# A minibinder against MraZ, swap by swap

A leucine on one strand of MraZ, a transcriptional regulator from Halalkalibacterium halodurans, lay where the first and third helices of a 68-residue minibinder came together on the target. Aromatic and acidic side chains made up much of the surrounding site. All structures and outcomes here were computed, not measured, and real binding may differ.

Target sequence: MFMGEYRHNVDEKGRMIIPAKFREELGETFVVTRGLDRCLFVYPQVEWKKLEESLKNLPFTKKDARAFTRFFFSGATECELDKQGRVNIASPLREFAQLKKECVVIGVSNRVEIWSKELWEEYFAESEESFSEIAENIVDFDL

Starting binder: NERREYLRALSAYYQGRYGEALEILRDLLKIRNNGDYRYFVMQVYLADKDPERREEALAILDEAEAAQ

This is the structural model for those sequences.
Amino acid sequence: MFMGEYRHNVDEKGRMIIPAKFREELGETFVVTRGLDRCLFVYPQVEWKKLEESLKNLPFTKKDARAFTRFFFSGATECELDKQGRVNIASPLREFAQLKKECVVIGVSNRVEIWSKELWEEYFAESEESFSEIAENIVDFDL
Amino acid sequence: NERREYLRALSAYYQGRYGEALEILRDLLKIRNNGDYRYFVMQVYLADKDPERREEALAILDEAEAAQ
């Protein structure tokens, strides 16, 4: 189970420290792919295999299921940690997520997410504004 | 308004309220049938383990296509 928020830089070669707290559960090899809102999703192999099982039940006769499978899997890269606990993030994934230097790395239950700092701050500011408006108009029920 | 609803769907998704996320996405797809919303529906499909809600996710995509 992944939790927490950490800040690390990606270097010019595309390498970034994975927070030490995440490394044991993430394992020696893991999968990085395209996420929502231009972040990267990072899955331990165990979690990735569960996603593959879910995909077996997709009706590949449906256009959206095929498009999703191509986009999600064509962006997926199997990665490993180096001796210093760094991942090399492939250039296409860095371009997708707009990773230039400062990144925010978060734990989200069964996965890790990698965000550019700029996009994370935009998302967080927008989410706070929307959350405040929702709280004013309805009763909190699970927070 | 559209952006606010999108953020509501994201909040629901990250909190595991997949049924709520799907209903918001259904309404968003009626406003604008764009690829980002359809991708989001598929991400909900993958995250949700309930077979009935998985079928609902696929139905939402079919509804959006038929409305074009």

That leucine was L36. Each variant was built on, and compared with, the best design so far, called the working design. Swaps always refer to binder residues.

## The acidic edge

Under R3Q and R4E together, the predicted interface became weaker. In helix 1, R3 had formed a salt bridge with target E126, and R4 with target E133. Neither replacement kept a steady contact, and the swaps removed positive charge facing an acidic surface.

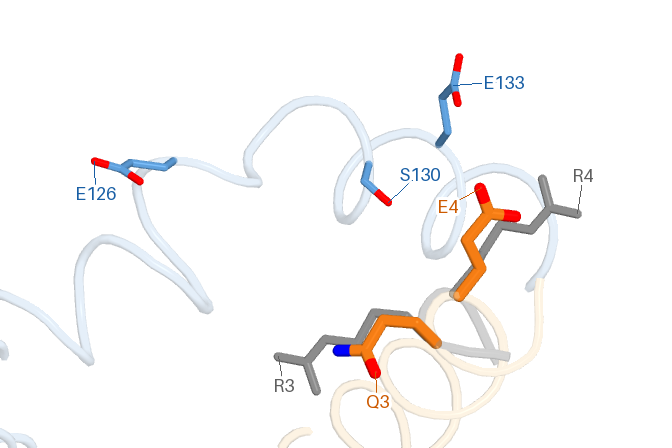
R3Q and R4E near target E126, S130 and E133, with old side chains gray, new ones orange and target residues blue. These views use one predicted model apiece and draw its polar contacts as dashes; the text follows the consensus of the predictions, so the two can differ.

R3Q alone produced weaker predicted binding. Glutamine only grazed target E126, suggesting that arginine's charge and reach mattered here.

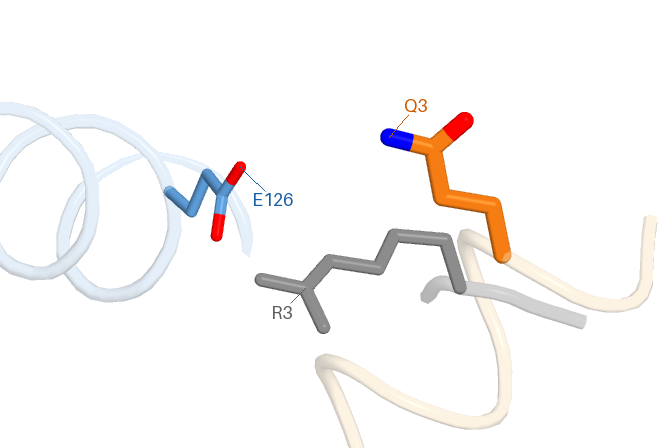
R3Q beside target E126.

For R4N, the computed call was neutral, and the starting design stayed. A hydrogen bond to target E133 replaced the salt bridge, so a neutral polar partner apparently sufficed.

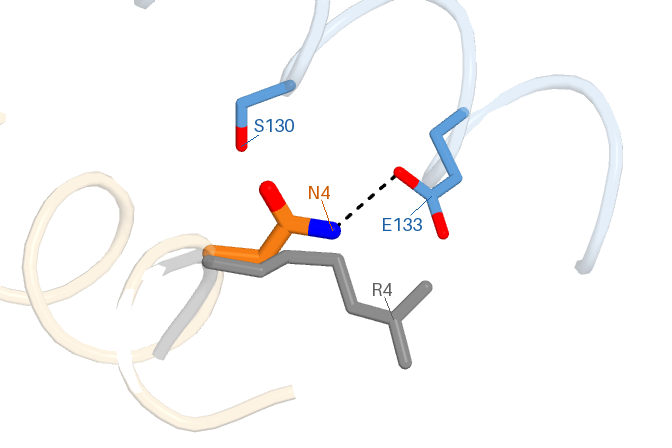
R4N near target S130 and E133.

## The aromatic surfaces around target L36

Under Y39S and F40Y, the modelled interface weakened. In helix 3, Y39 had packed against target L36, F68 and F71 and hydrogen-bonded to the backbone of target R34. Serine kept only L36. Y40 retained phenylalanine's contact with L36 and added packing and a hydrogen bond with target D37. Losing the ring at 39 was a plausible cause, though neither swap was tested alone.

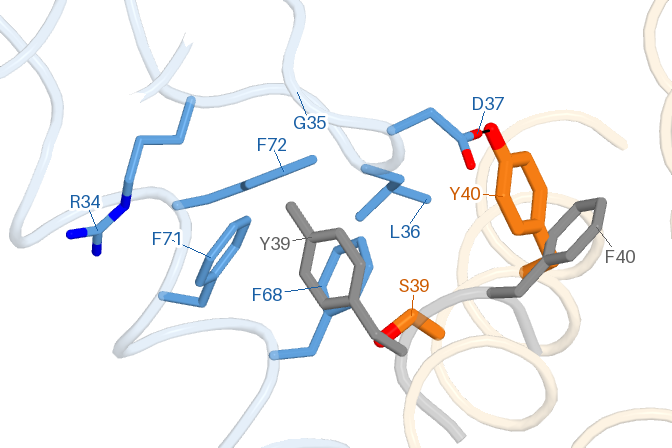
Y39S and F40Y among target R34, L36, D37, F68 and F71.

S11H produced tighter predicted binding and entered the working design. Serine, in helix 1, had made no steady contact. Histidine packed against target Y123, E126 and S127, hydrogen-bonding to Y123 and to the backbones of Y123 and S127. A polar ring probably suited this partly aromatic, partly polar surface. Binder R3 also switched from target E126 to D37 and E122.

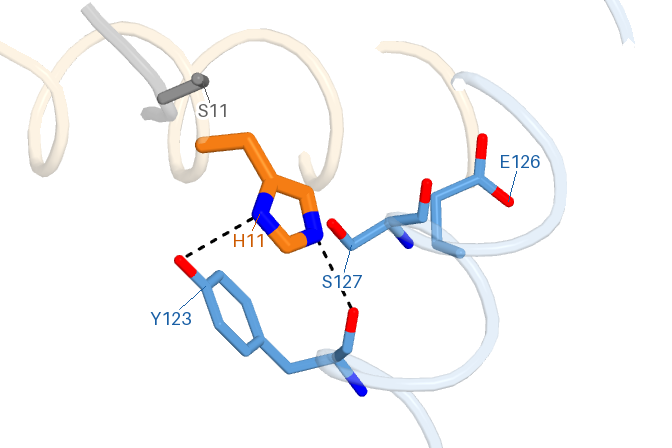
S11H beside target Y123, E126 and S127.

The computed verdict on Q43H was unfavorable. Histidine kept the helix 3 glutamine's contacts with target L36 and F68 and added F41 and F72. Those gains did not explain the result, although binder R3 and R4 rearranged their salt bridges at the same time.

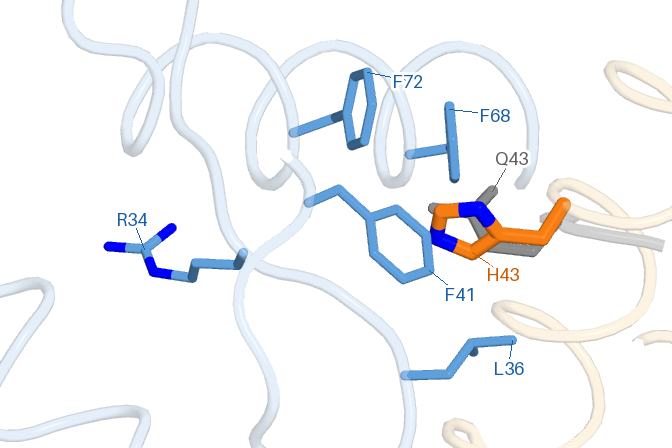
Q43H among target L36, F41, F68 and F72.

With Y14H and D27E, the predicted interface grew stronger, and both were carried forward. In helix 1, H14 kept tyrosine's packing against target V108, E113 and Y123 and its hydrogen bond to E113. It lost target W115 but gained a hydrogen bond to Y123. Position 27, in helix 2, had no steady target contact before or after. The smaller polar ring may have fitted better, but the pair shared the credit.

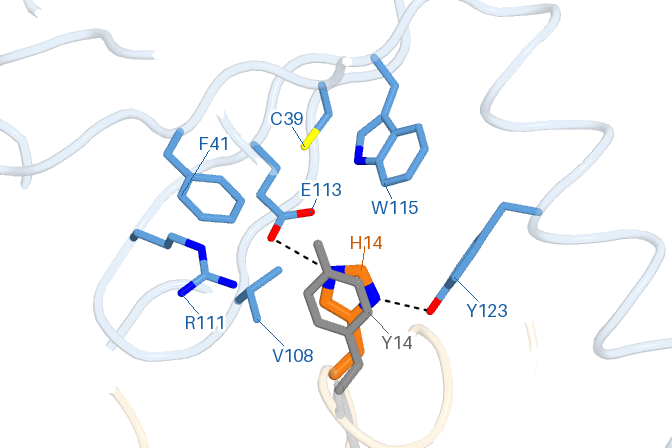
Y14H near target V108, E113, W115 and Y123.

## A binder loop and the flanks of the site

R32S left predicted binding essentially unaltered and was not kept. Neither residue at this loop position made steady contact with the target.

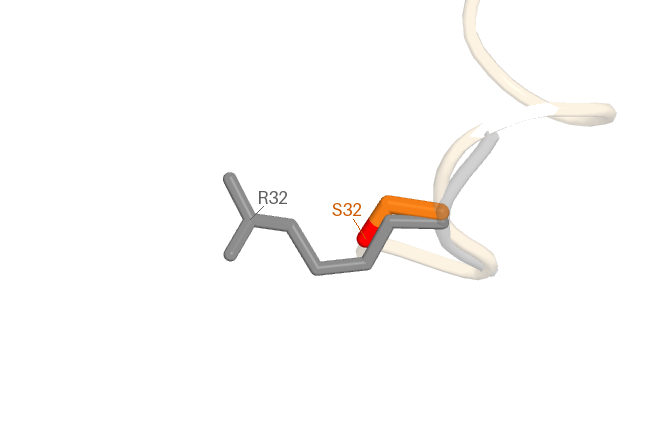
R32S, with no target residue close enough to draw.

For L7D, the computed call was strongly unfavorable. The helix 1 leucine had lain against target E122, Y123 and E126. Aspartate kept only the E126 packing and put negative charge near target D37 and E126, while binder R3 lost its bridge to E122. Repulsion and lost packing probably both contributed.

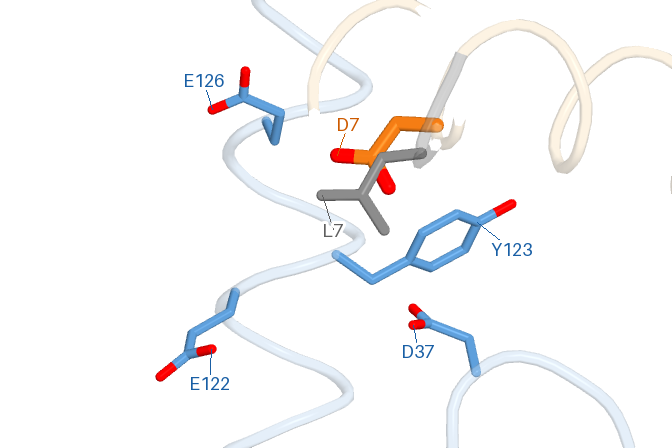
L7D near target D37, E122, Y123 and E126.

Under L58M, the modelled interface was neither stronger nor weaker, so leucine stayed. Methionine, in helix 4, kept the contact with target P59 and also reached K62, to no evident benefit.

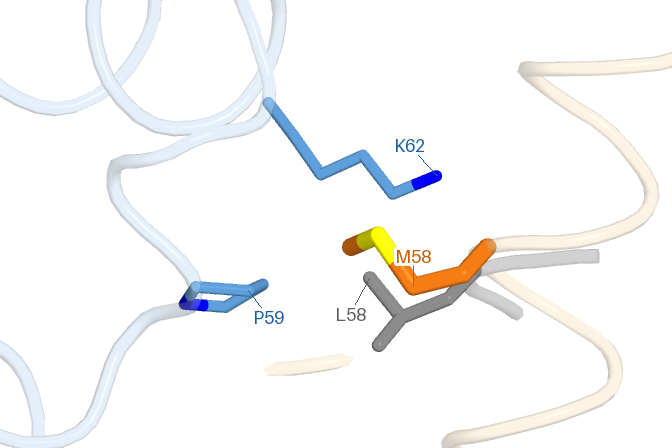
L58M beside target P59 and K62.

## The hydrophobic patches under helices 3 and 1

L46I produced much weaker predicted binding. Leucine, in helix 3, had packed against target L55 and F68, and isoleucine added L51 and F72. The contacts did not account for the loss. Isoleucine branches next to the backbone, which may have suited this helical position poorly.

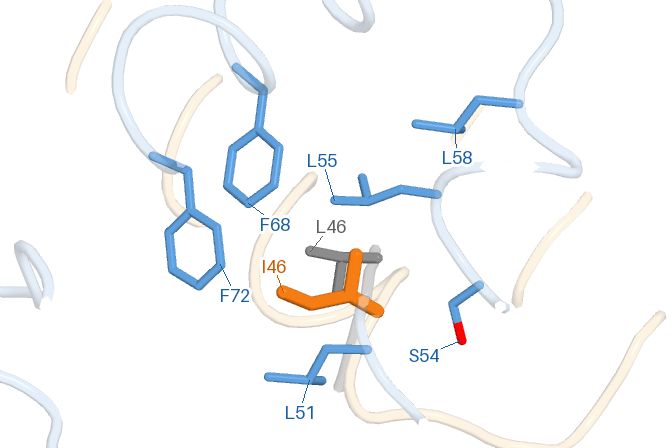
L46I among target L51, L55, F68 and F72.

Y45F was neutral in the prediction and was not adopted. Both rings packed against target L58 from helix 3, suggesting that the hydroxyl added little.

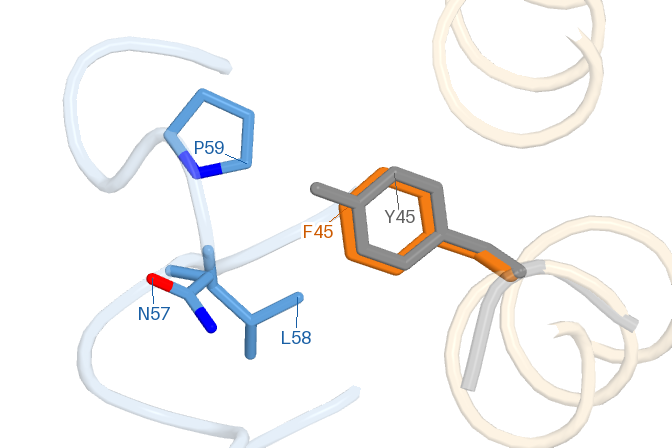
Y45F near target N57, L58 and P59.

Under R4L and L10V, the predicted interface became far weaker. L4 touched target S130 but lost arginine's salt bridges to E126 and E133. In the middle of helix 1, L10 had packed against target L36, D37, W115 and Y123, whereas the shorter valine reached only Y123. Either change could have been responsible.

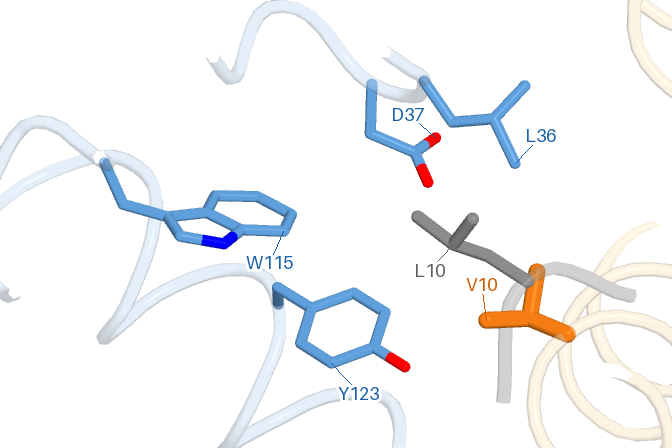
L10V among target L36, D37, W115 and Y123.

L46Q gave about the same predicted binding, and leucine remained. Glutamine traded target L55 and F68 for packing against L51 and a hydrogen bond to S54. This position could apparently accept a polar group on a flexible side chain.

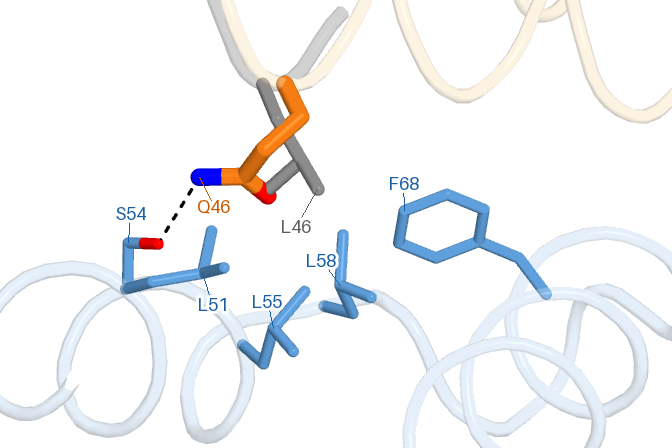
L46Q near target L51, S54, L55 and F68.

## Target L36, D37 and their neighbors

The computed call on F40W with D62E was strongly unfavorable. F40 had packed against target L36, and D62, in helix 4, had formed a salt bridge with target K62. The variant could not be placed on the target with confidence, so its contacts were unknown. Tryptophan may have been too bulky, but its effect was not isolated.

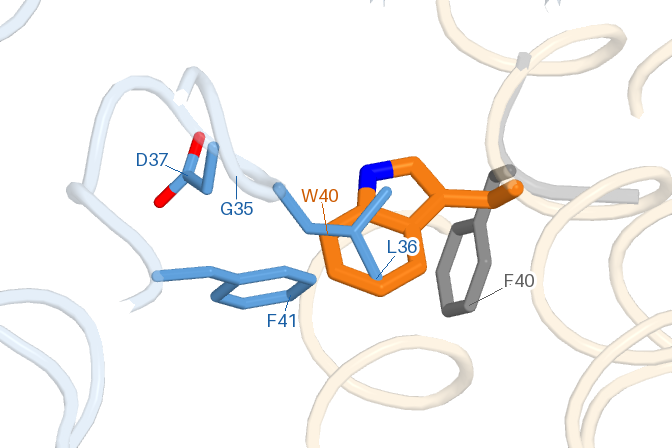
F40W near target G35, L36, D37 and F41, with the variant laid onto the earlier design's pose.

Under R3V and Y6H, the modelled interface weakened sharply. The binder shifted, and V3 lay against target F131 and A135, without arginine's bridges to D37 and E122. H6 hydrogen-bonded to target D37, where tyrosine had packed and bonded to the backbone. Binder H11 also lost its packing and side-chain hydrogen bond with target Y123. The result fitted the earlier cost of removing R3, though Y6H may have contributed.

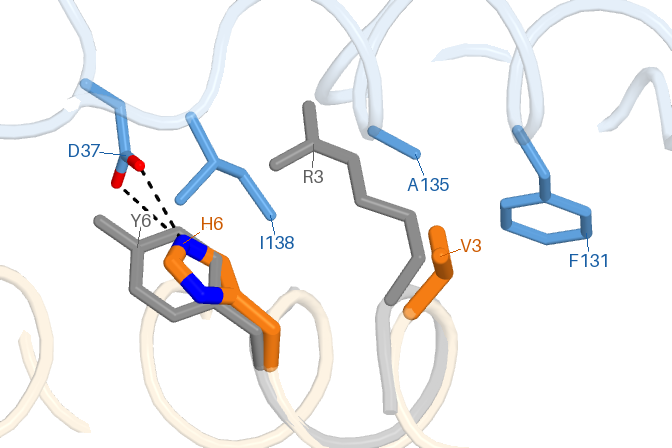
R3V and Y6H near target D37, F131 and A135, with the old binder laid onto the new pose.

F40L produced weaker predicted binding. Leucine still touched target L36, but binder Y13 lost its packing against target R111. Phenylalanine's flat ring may have supported the neighboring side chains better.

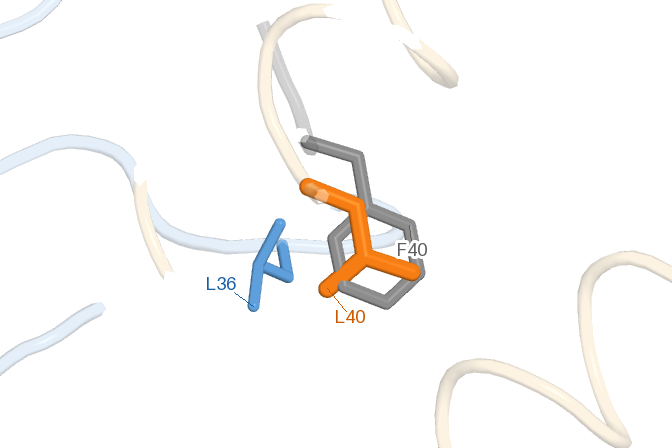
F40L beside target L36.

For L10K, the computed verdict was strongly unfavorable. Lysine kept target Y123 and formed a salt bridge with D37, but gave up L36 and W115, as valine had. Binder R3 also moved from target D37 and E122 to E126. The new charge pair apparently could not replace hydrophobic packing.

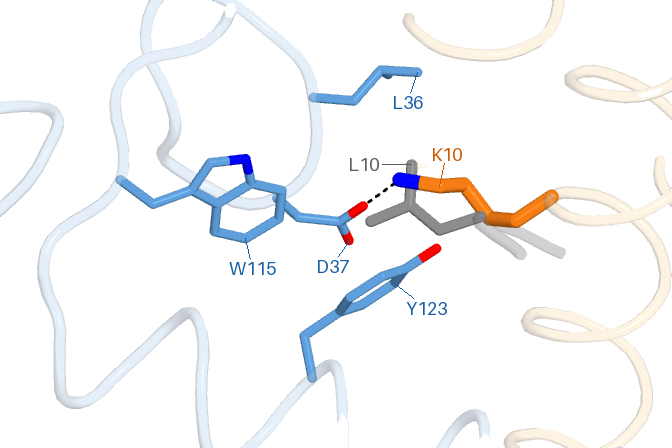
L10K among target L36, D37, W115 and Y123.

## The patch beside target F68

Under L46M, the predicted interface became stronger, and the swap joined the working design. Methionine kept target F68 and exchanged L55 for L58, while binder Y39 and Q43 gained contact with target F72. An unbranched, nonpolar chain may have settled in most easily, consistent with glutamine being tolerated and isoleucine not.

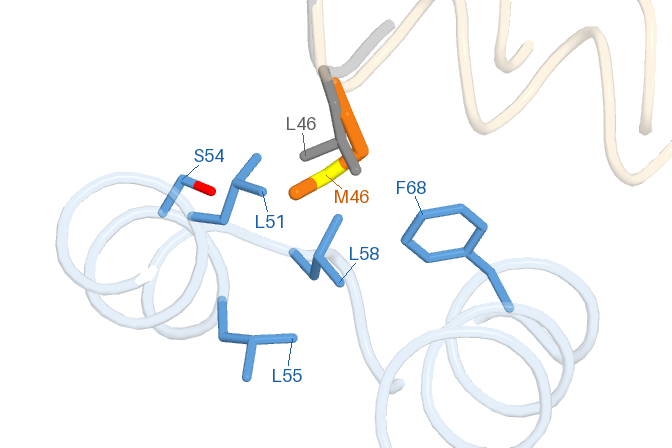
L46M near target L55, L58 and F68.

## What the target wants from a binder

The best design overall carried S11H, Y14H, D27E and L46M. Its predicted binding was far better than the starting design's, and its interface was modelled with confidence.

Final binder: NERREYLRALHAYHQGRYGEALEILRELLKIRNNGDYRYFVMQVYMADKDPERREEALAILDEAEAAQ

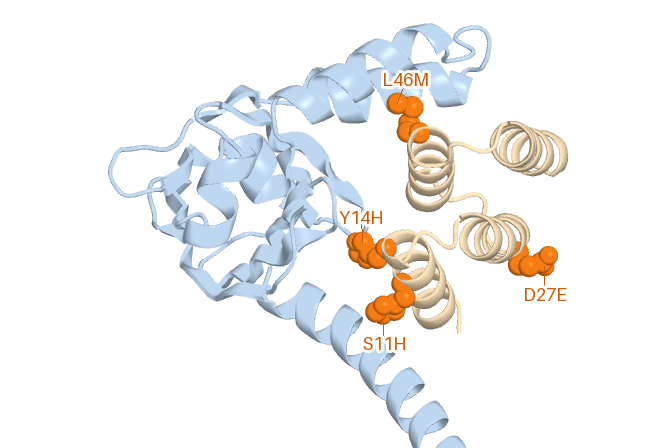
The final complex, with the target pale blue, the binder pale orange and side chains that differ from the start as orange spheres.

Along helix 1, the predictions favored leucines at 7 and 10, packed against target Y123, with L10 also reaching L36 and W115. They favored histidine at 11, where it both packed and hydrogen-bonded, and at 14, although that swap was tested only with D27E. Toward the target's acidic edge they favored arginine at 3, and accepted arginine or asparagine at 4.

Along helix 3, they favored phenylalanine at 40, glutamine over histidine at 43 and flexible methionine at 46, covering the target surface from L36 to F68 and L58. Tyrosine at 39 also appeared worth keeping. Binder positions 32, 45 and 58 tolerated the swaps tried.

The predictions argued against removing the charge at 3, placing an acid at 7 or lysine at 10, shrinking the side chain at 40, and using isoleucine at 46. Extra contacts alone were an unreliable guide to predicted binding.